# A helical minibinder against a Halovivax DUF7344 protein

The target is a DUF7344 domain-containing protein from Halovivax, and the starting design is a 68-residue minibinder.

Target sequence: MNPHITHSSRRRTDPDLPVSVALETLSNEWRRRTLSLLSGHEMMTVDELAEALAVEGGDLPAETLHLELHHCHLPKLADAGLVRYDAERHRVHARTHSGELDSLLEAVRASDRVA

Starting binder: SGEELIALLERLLRFAEKLIYDKKEEIRRTRESGEPVSPEPIRELRDLQGLKRALERSIEARKREAAQ

Predicted structure:
Amino acid sequence: MNPHITHSSRRRTDPDLPVSVALETLSNEWRRRTLSLLSGHEMMTVDELAEALAVEGGDLPAETLHLELHHCHLPKLADAGLVRYDAERHRVHARTHSGELDSLLEAVRASDRVA
Amino acid sequence: SGEELIALLERLLRFAEKLIYDKKEEIRRTRESGEPVSPEPIRELRDLQGLKRALERSIEARKREAAQ
């Protein structure tokens, strides 16, 4: 009876849909840390990202992170417009964002900094 | 400006709280229907709760800086 599946009806008229989608995408810590790493680079390979994430105290080996980045996290970030991902070459490019997205990304960085 | 960032963070916190509420309701309704809850929405809820805590810490830290 309770249809929790009709994804399109009410959401398509919601003026904050881009922010809500971005927040769902950024709810995962690996995706947030990826964006923090990219803020210092125009491009990184998936191997470079996986190595950096593993060094930052991740519980997963770099090989596992590479697979999760390639198959899950980078496609989700790209679909949300937060990066450009060249899946064939395994390269992630920083993306120039609108003012709204820039503000969200700054908030993400502020949220992840250890005080 | 620091005041603009705090305002943005507080808006994002309210969005995160709404997403958490919606996800909890989705999980509750699945349980009430008798269907097993898959691991994905539970993981998504845990991730959203972590984001909420990060936003709260950032807001608190920024407010402390502004009050010095």

Nothing here has been made or tested in a lab, so every structure and binding effect is a prediction.

The binder sits on the target with two helices. On the first, L8 rests against target S103, L9 against A107, and L12 against L23 and L104. Further along, F15 covers target D16, V19 and L23, while L19 meets E24. On the second, L48 and L51 lie against target S27, with L51 also reaching L23. Binder D47 touches target S27 and N28 and hydrogen-bonds to N28.

Each mutant is built on the current lead, the best design so far, and compared with it.

## Both helices and their surroundings

L8I+L9Y+A16I alters the leucines on target S103 and A107, plus an alanine that grazes target L23. This mutant is predicted to bind much more loosely than the starting design. No reliable pose emerges. Added bulk or branching may crowd the first helix, but the changes cannot be judged separately.

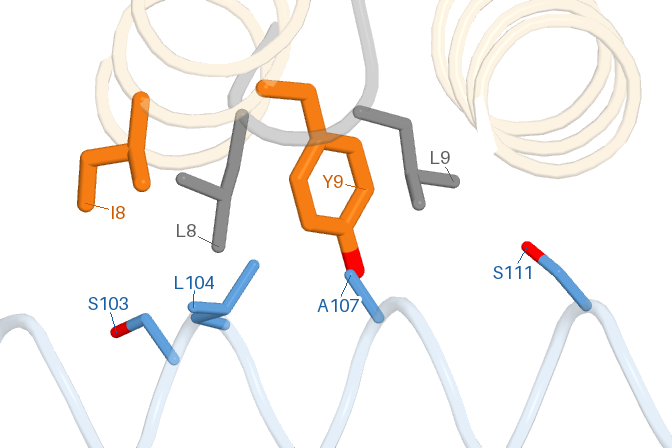
L8I and L9Y near target S103, L104 and A107, with old side chains in gray, new ones in orange and target residues in blue. In every panel, a dashed line is a polar contact in that particular model; some don't hold up in repeat predictions, and the text doesn't count them.

L12E+L48Y+A54P replaces the leucine on target L23 and L104, the leucine on S27, and an alanine brushing S111 and D112. After these changes, the predicted affinity is far lower. The model cannot settle on a placement. A charge among leucines and a proline within a helix are both plausible culprits.

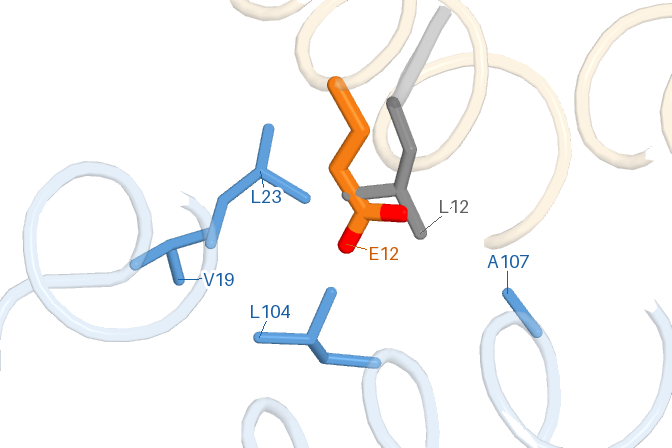
L12E beside target V19, L23, L104 and A107.

L55R changes a second-helix leucine with no steady target contact. The variant's computed binding is much weaker than the lead's, and its pose is uncertain. The contacts offer no explanation, though a charge may be poorly tolerated on this part of the helix.

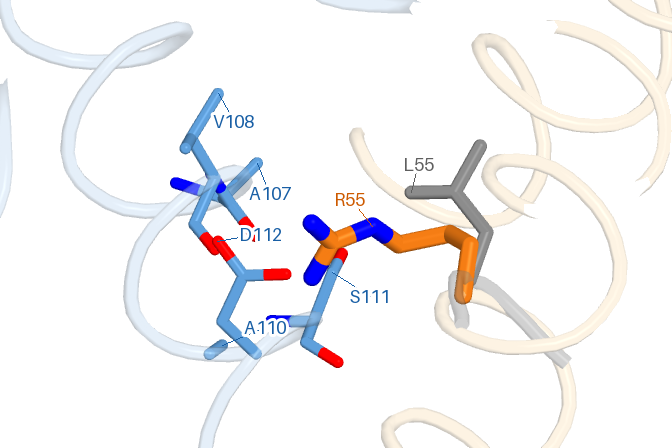
L55R laid onto the earlier design's pose, near target A107, V108, S111 and D112.

In D47Y+L51I+R62L, the changes fall on the aspartate bonded to target N28, the leucine on L23 and S27, and an arginine skimming E106 and A110. The predicted outcome is a large loss of affinity. There is no dependable pose to inspect. Disrupting the N28 hydrogen bond could contribute, as could either other change.

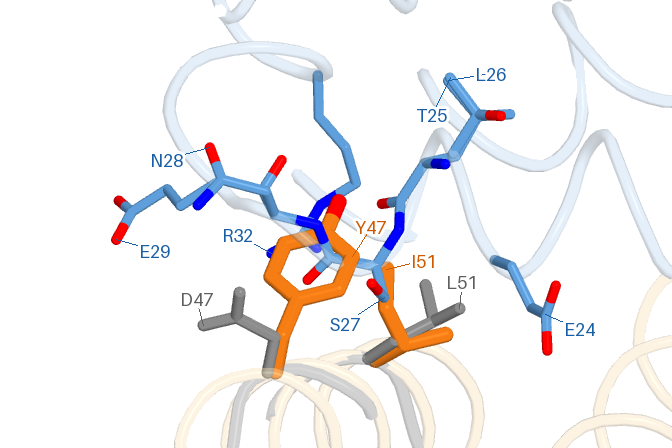
D47Y and L51I laid onto the earlier design's pose, near target L26, S27 and N28.

R29Y swaps a first-helix arginine that makes no lasting contact with the target. Under this change, the modelled affinity moves downward. The pose becomes uncertain, for reasons the contacts do not reveal.

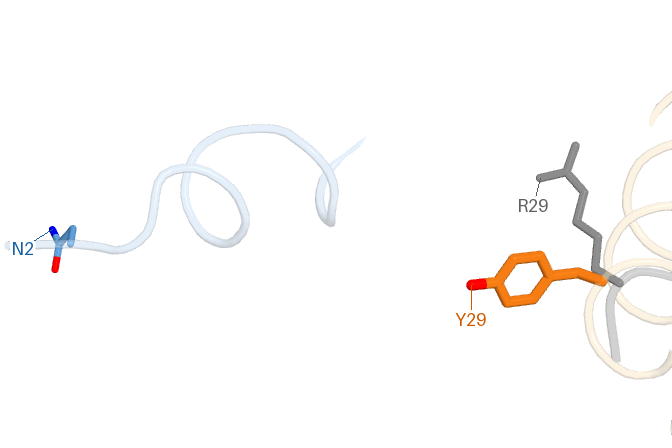
R29Y shown with target N2.

## The first helix, from target V19 to S103

F15I replaces the aromatic ring lying on target D16, V19 and L23. This mutant is predicted to bind more tightly and becomes the current lead. Isoleucine keeps those partners and adds target S20. A compact, branched side chain probably fits this stretch of helix better than a broad ring.

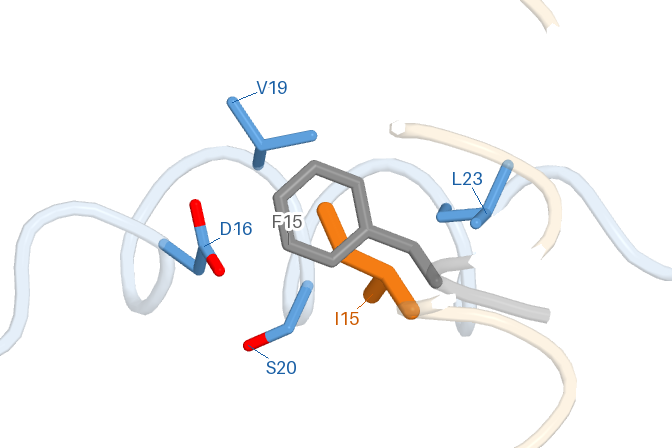
F15I against target D16, V19, S20 and L23.

L8F changes a leucine that, in this lead, only grazes target S103 and A107. After the swap, the predicted affinity is higher, so F8 is carried forward with I15. The ring lies against target E100 and S103, seemingly filling space that leucine left open. The second helix also gains: A54 and L55 meet target V108, and S58 hydrogen-bonds to the backbone of target A107.

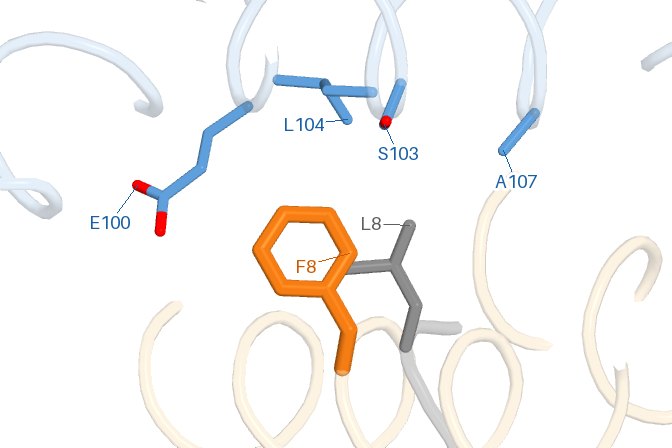
L8F beside target E100, S103, L104 and A107.

## Around target L23, S27 and K76

A16F+E44K+R62K alters the alanine near target L23, a glutamate salt-bridged to K76, and an arginine brushing A107. Computed binding for this variant is far weaker than the lead's. The binder adopts a different pose, with F16 on target L104 and A107, K44 paired with E106, and K62 paired with E24. Reversing the charge opposite K76 may help drive the move, and the new salt bridges apparently do not compensate.

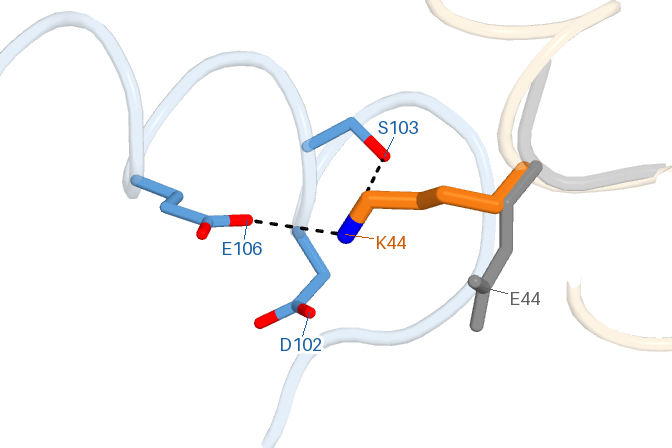
E44K near target D102, S103 and E106, with the old binder laid onto the new pose.

L48Y, now on its own, replaces the leucine against target S27. The prediction is a large loss of affinity. Tyrosine keeps S27 and hydrogen-bonds to target E24, but the pose shifts, pulling I15 off target V19 and A54 off V108. The ring is probably too large to fit without disturbing both helices.

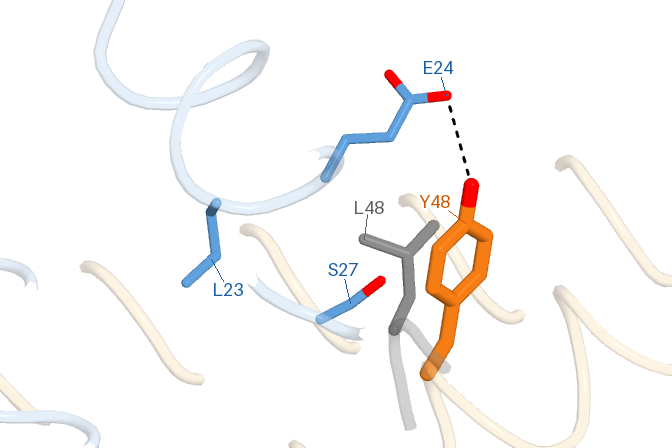
L48Y beside target L23, E24 and S27.

F8H+L12G+E40F changes the ring on target E100 and S103, the leucine on L23 and L104, and another glutamate paired with K76. Under these changes, the modelled affinity drops sharply. H8 touches target E100 and L104, G12 scarcely reaches L23, and F40 finds no steady partner. The binder shifts and loses its contacts with target V108 and the A107 backbone. Giving up both hydrophobic packing and a salt bridge likely accounts for the drop.

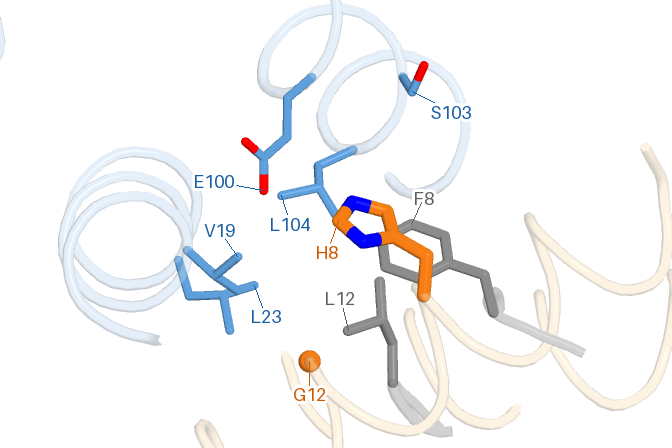
F8H and L12G near target V19, L23, E100, S103 and L104.

I15Y+L19N+L51M alters three residues that share target L23. Binder I15 also touches V19 and S20, L19 touches S20 and E24, and L51 touches S27. The mutant is predicted to bind much more loosely. M51 extends to target L26 and V108, but Y15 and N19 only skim the surface, and in the shifted pose L12 leaves target L23. The more polar side chains may cover this hydrophobic spot poorly.

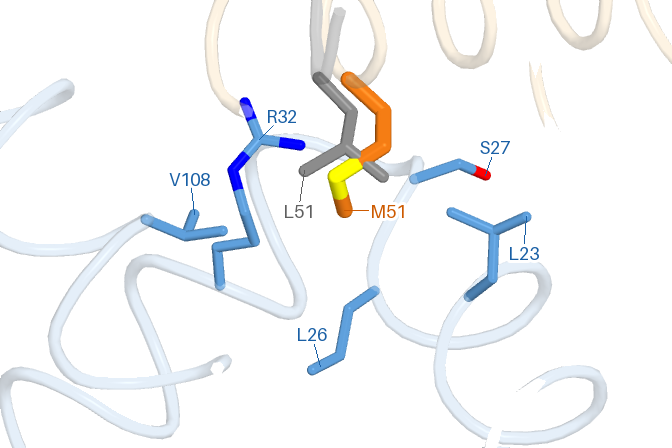
L51M among target L23, L26, S27, R32 and V108.

## The second helix, from target N28 to V114

L55F enlarges the leucine that now rests on target V108. After this change, the predicted affinity is lower. The ring goes to target L23 and the binder shifts, so L12 loses L23 and D47 loses N28, despite new salt bridges from binder R11 to target D16 and E100. Together with L55R, this suggests that the position has little room for anything larger than leucine.

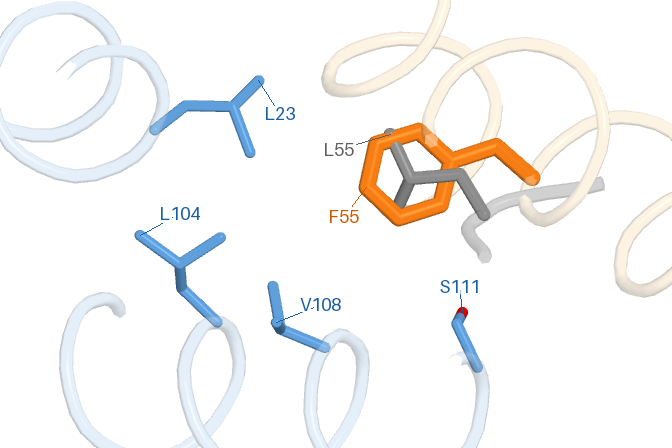
L55F near target L23, L104, V108 and S111.

D47S shortens the aspartate that touches target S27 and hydrogen-bonds to N28. This variant's computed binding is far weaker than the lead's, and no trustworthy pose remains. Since the change stands alone, it points to D47 as an anchor. Serine probably lacks the reach or charge to stand in for it.

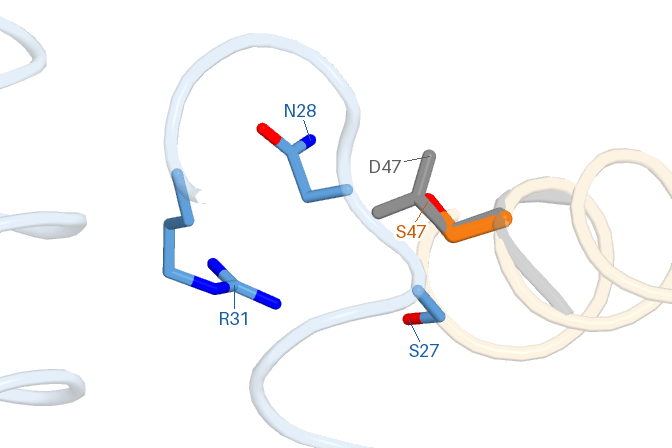
D47S laid onto the earlier design's pose, near target S27, N28 and R31.

R57A trims an arginine with no steady target partner. The predicted result is a loss of affinity. Alanine just brushes target V114 and the pose shifts. Binder F8, R11 and A54 gain contacts, but L12 comes off target L23, I15 off V19, and A54 off V108. Those losses may explain the decline, though why the binder moves is unclear.

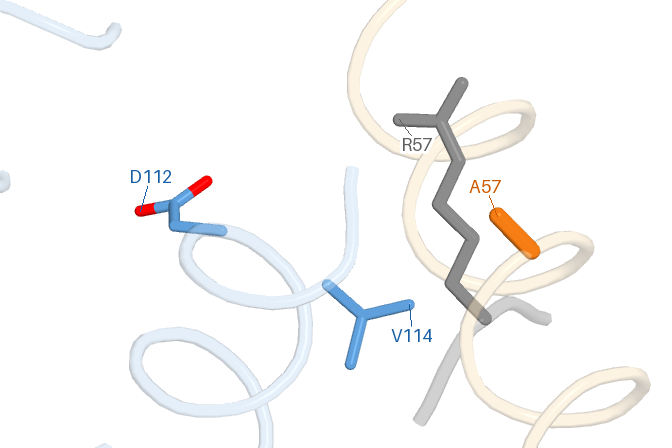
R57A near target D112 and V114.

L5Y+R43Q+A54R changes two residues without steady target contacts and the alanine on target V108. Under these changes, the modelled affinity moves upward, and all three join the current lead. Y5 lies on target A107, while Q43 still has no partner. R54 meets target S111 and forms a salt bridge with D112, despite sitting near the like-charged R32.

The pose shifts, bringing F8 onto target L104 and pairing R11 with E100, while L9, L55 and S58 lose their contacts with target A107 and V108. The new ring and salt bridges plausibly outweigh that cost, but no single change can take the credit.

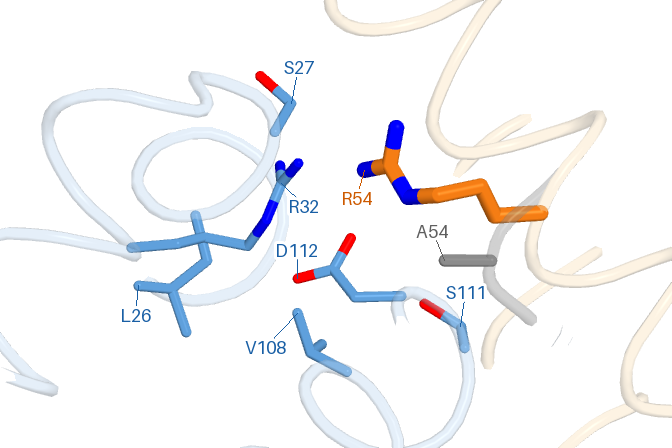
A54R near target R32, V108, S111 and D112.

## The middle of the interface and its edges

L12V+A16F+D47S alters the leucine on target L23 and L104, the alanine beside L23, and the aspartate bonded to N28. The mutant is predicted to bind far more loosely. V12 keeps only target L104, F16 takes up L23, and S47 hydrogen-bonds to R32 instead. As the binder shifts, Y5 leaves target A107 and E44 loses K76. D47S was costly alone on the previous lead, so it may explain much of this.

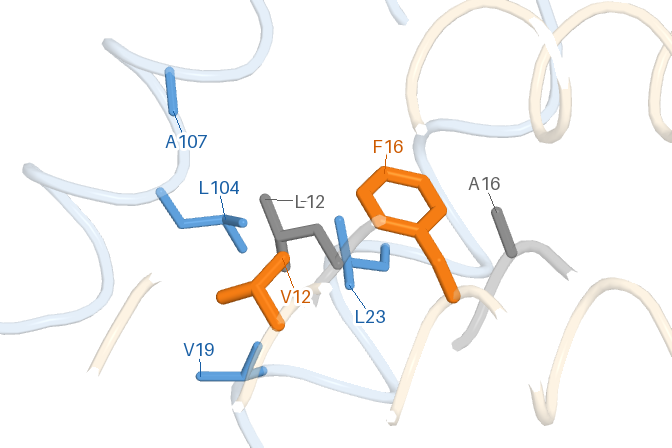
L12V and A16F near target V19, L23, L104 and A107.

A61V enlarges an alanine that lightly touches target V114. After the swap, the predicted affinity is about the same, and the lead keeps its alanine. Valine likewise only grazes V114, although binder R57 now rests against it. This edge seems too loosely engaged for a little bulk to matter.

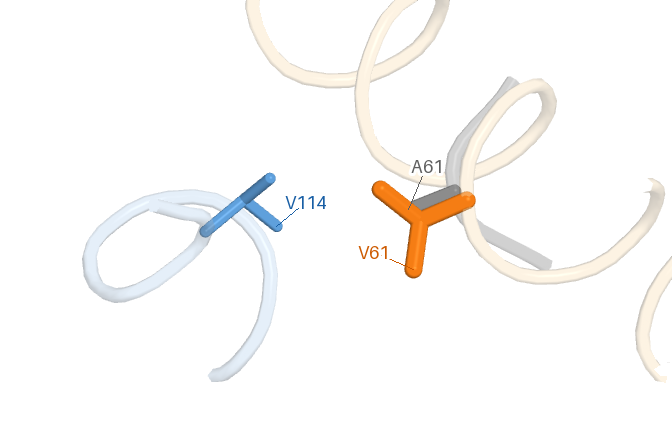
A61V beside target V114.

E4A+G34A+L48Y changes a first-helix glutamate and a loop glycine, neither in steady contact, along with the leucine on target E24 and S27. The variant's computed binding is weaker than the lead's. Neither alanine finds a partner. Y48 again hydrogen-bonds to target E24, while Y5 loses A107. Given its earlier showing, Y48 is the likeliest cause.

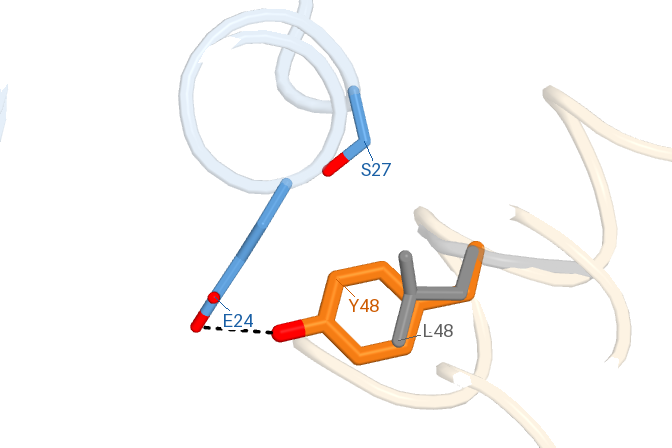
L48Y against target E24 and S27.

## The whole interface

The best design overall carries L5Y+L8F+F15I+R43Q+A54R. It is predicted to bind far better than the start, and its interface is modelled with confidence.

Final binder: SGEEYIAFLERLLRIAEKLIYDKKEEIRRTRESGEPVSPEPIQELRDLQGLKRRLERSIEARKREAAQ

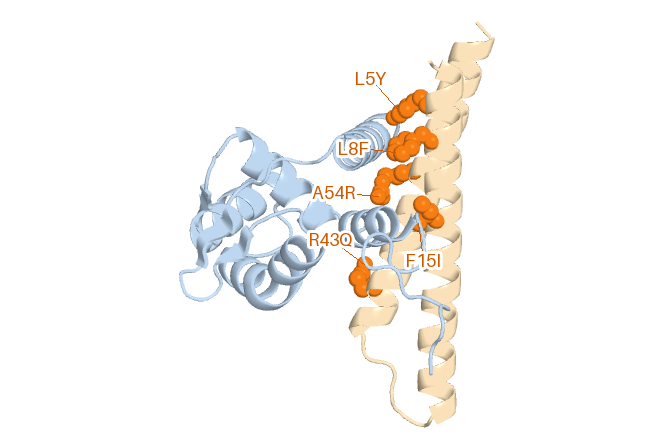
The final complex, with the target in pale blue, the binder in pale orange, and side chains that differ from the start as orange spheres.

The predictions favor a hydrophobic center over target L23 and L104, supplied by binder L12, I15 and L51 and flanked by L19 and L48. Size preferences are local: isoleucine beats phenylalanine at binder position 15, while phenylalanine beats leucine at position 8, beside target S103. Around that center, they favor aspartate at 47 for target N28. The best design also pairs E44 with target K76, R11 with D16 and E100, and R54 with D112, and sets Y5 on A107, though none of these was tested alone.

The predictions argue against tyrosine at 48, arginine or phenylalanine at 55, and serine at 47. They also favor keeping binder R29 and R57, despite their lack of steady contacts. Shrinking or charging position 12 and enlarging 16 look risky, but only on evidence from combined changes. In these models, a new hydrogen bond or salt bridge rarely pays if it comes with looser packing around target V19 and L23.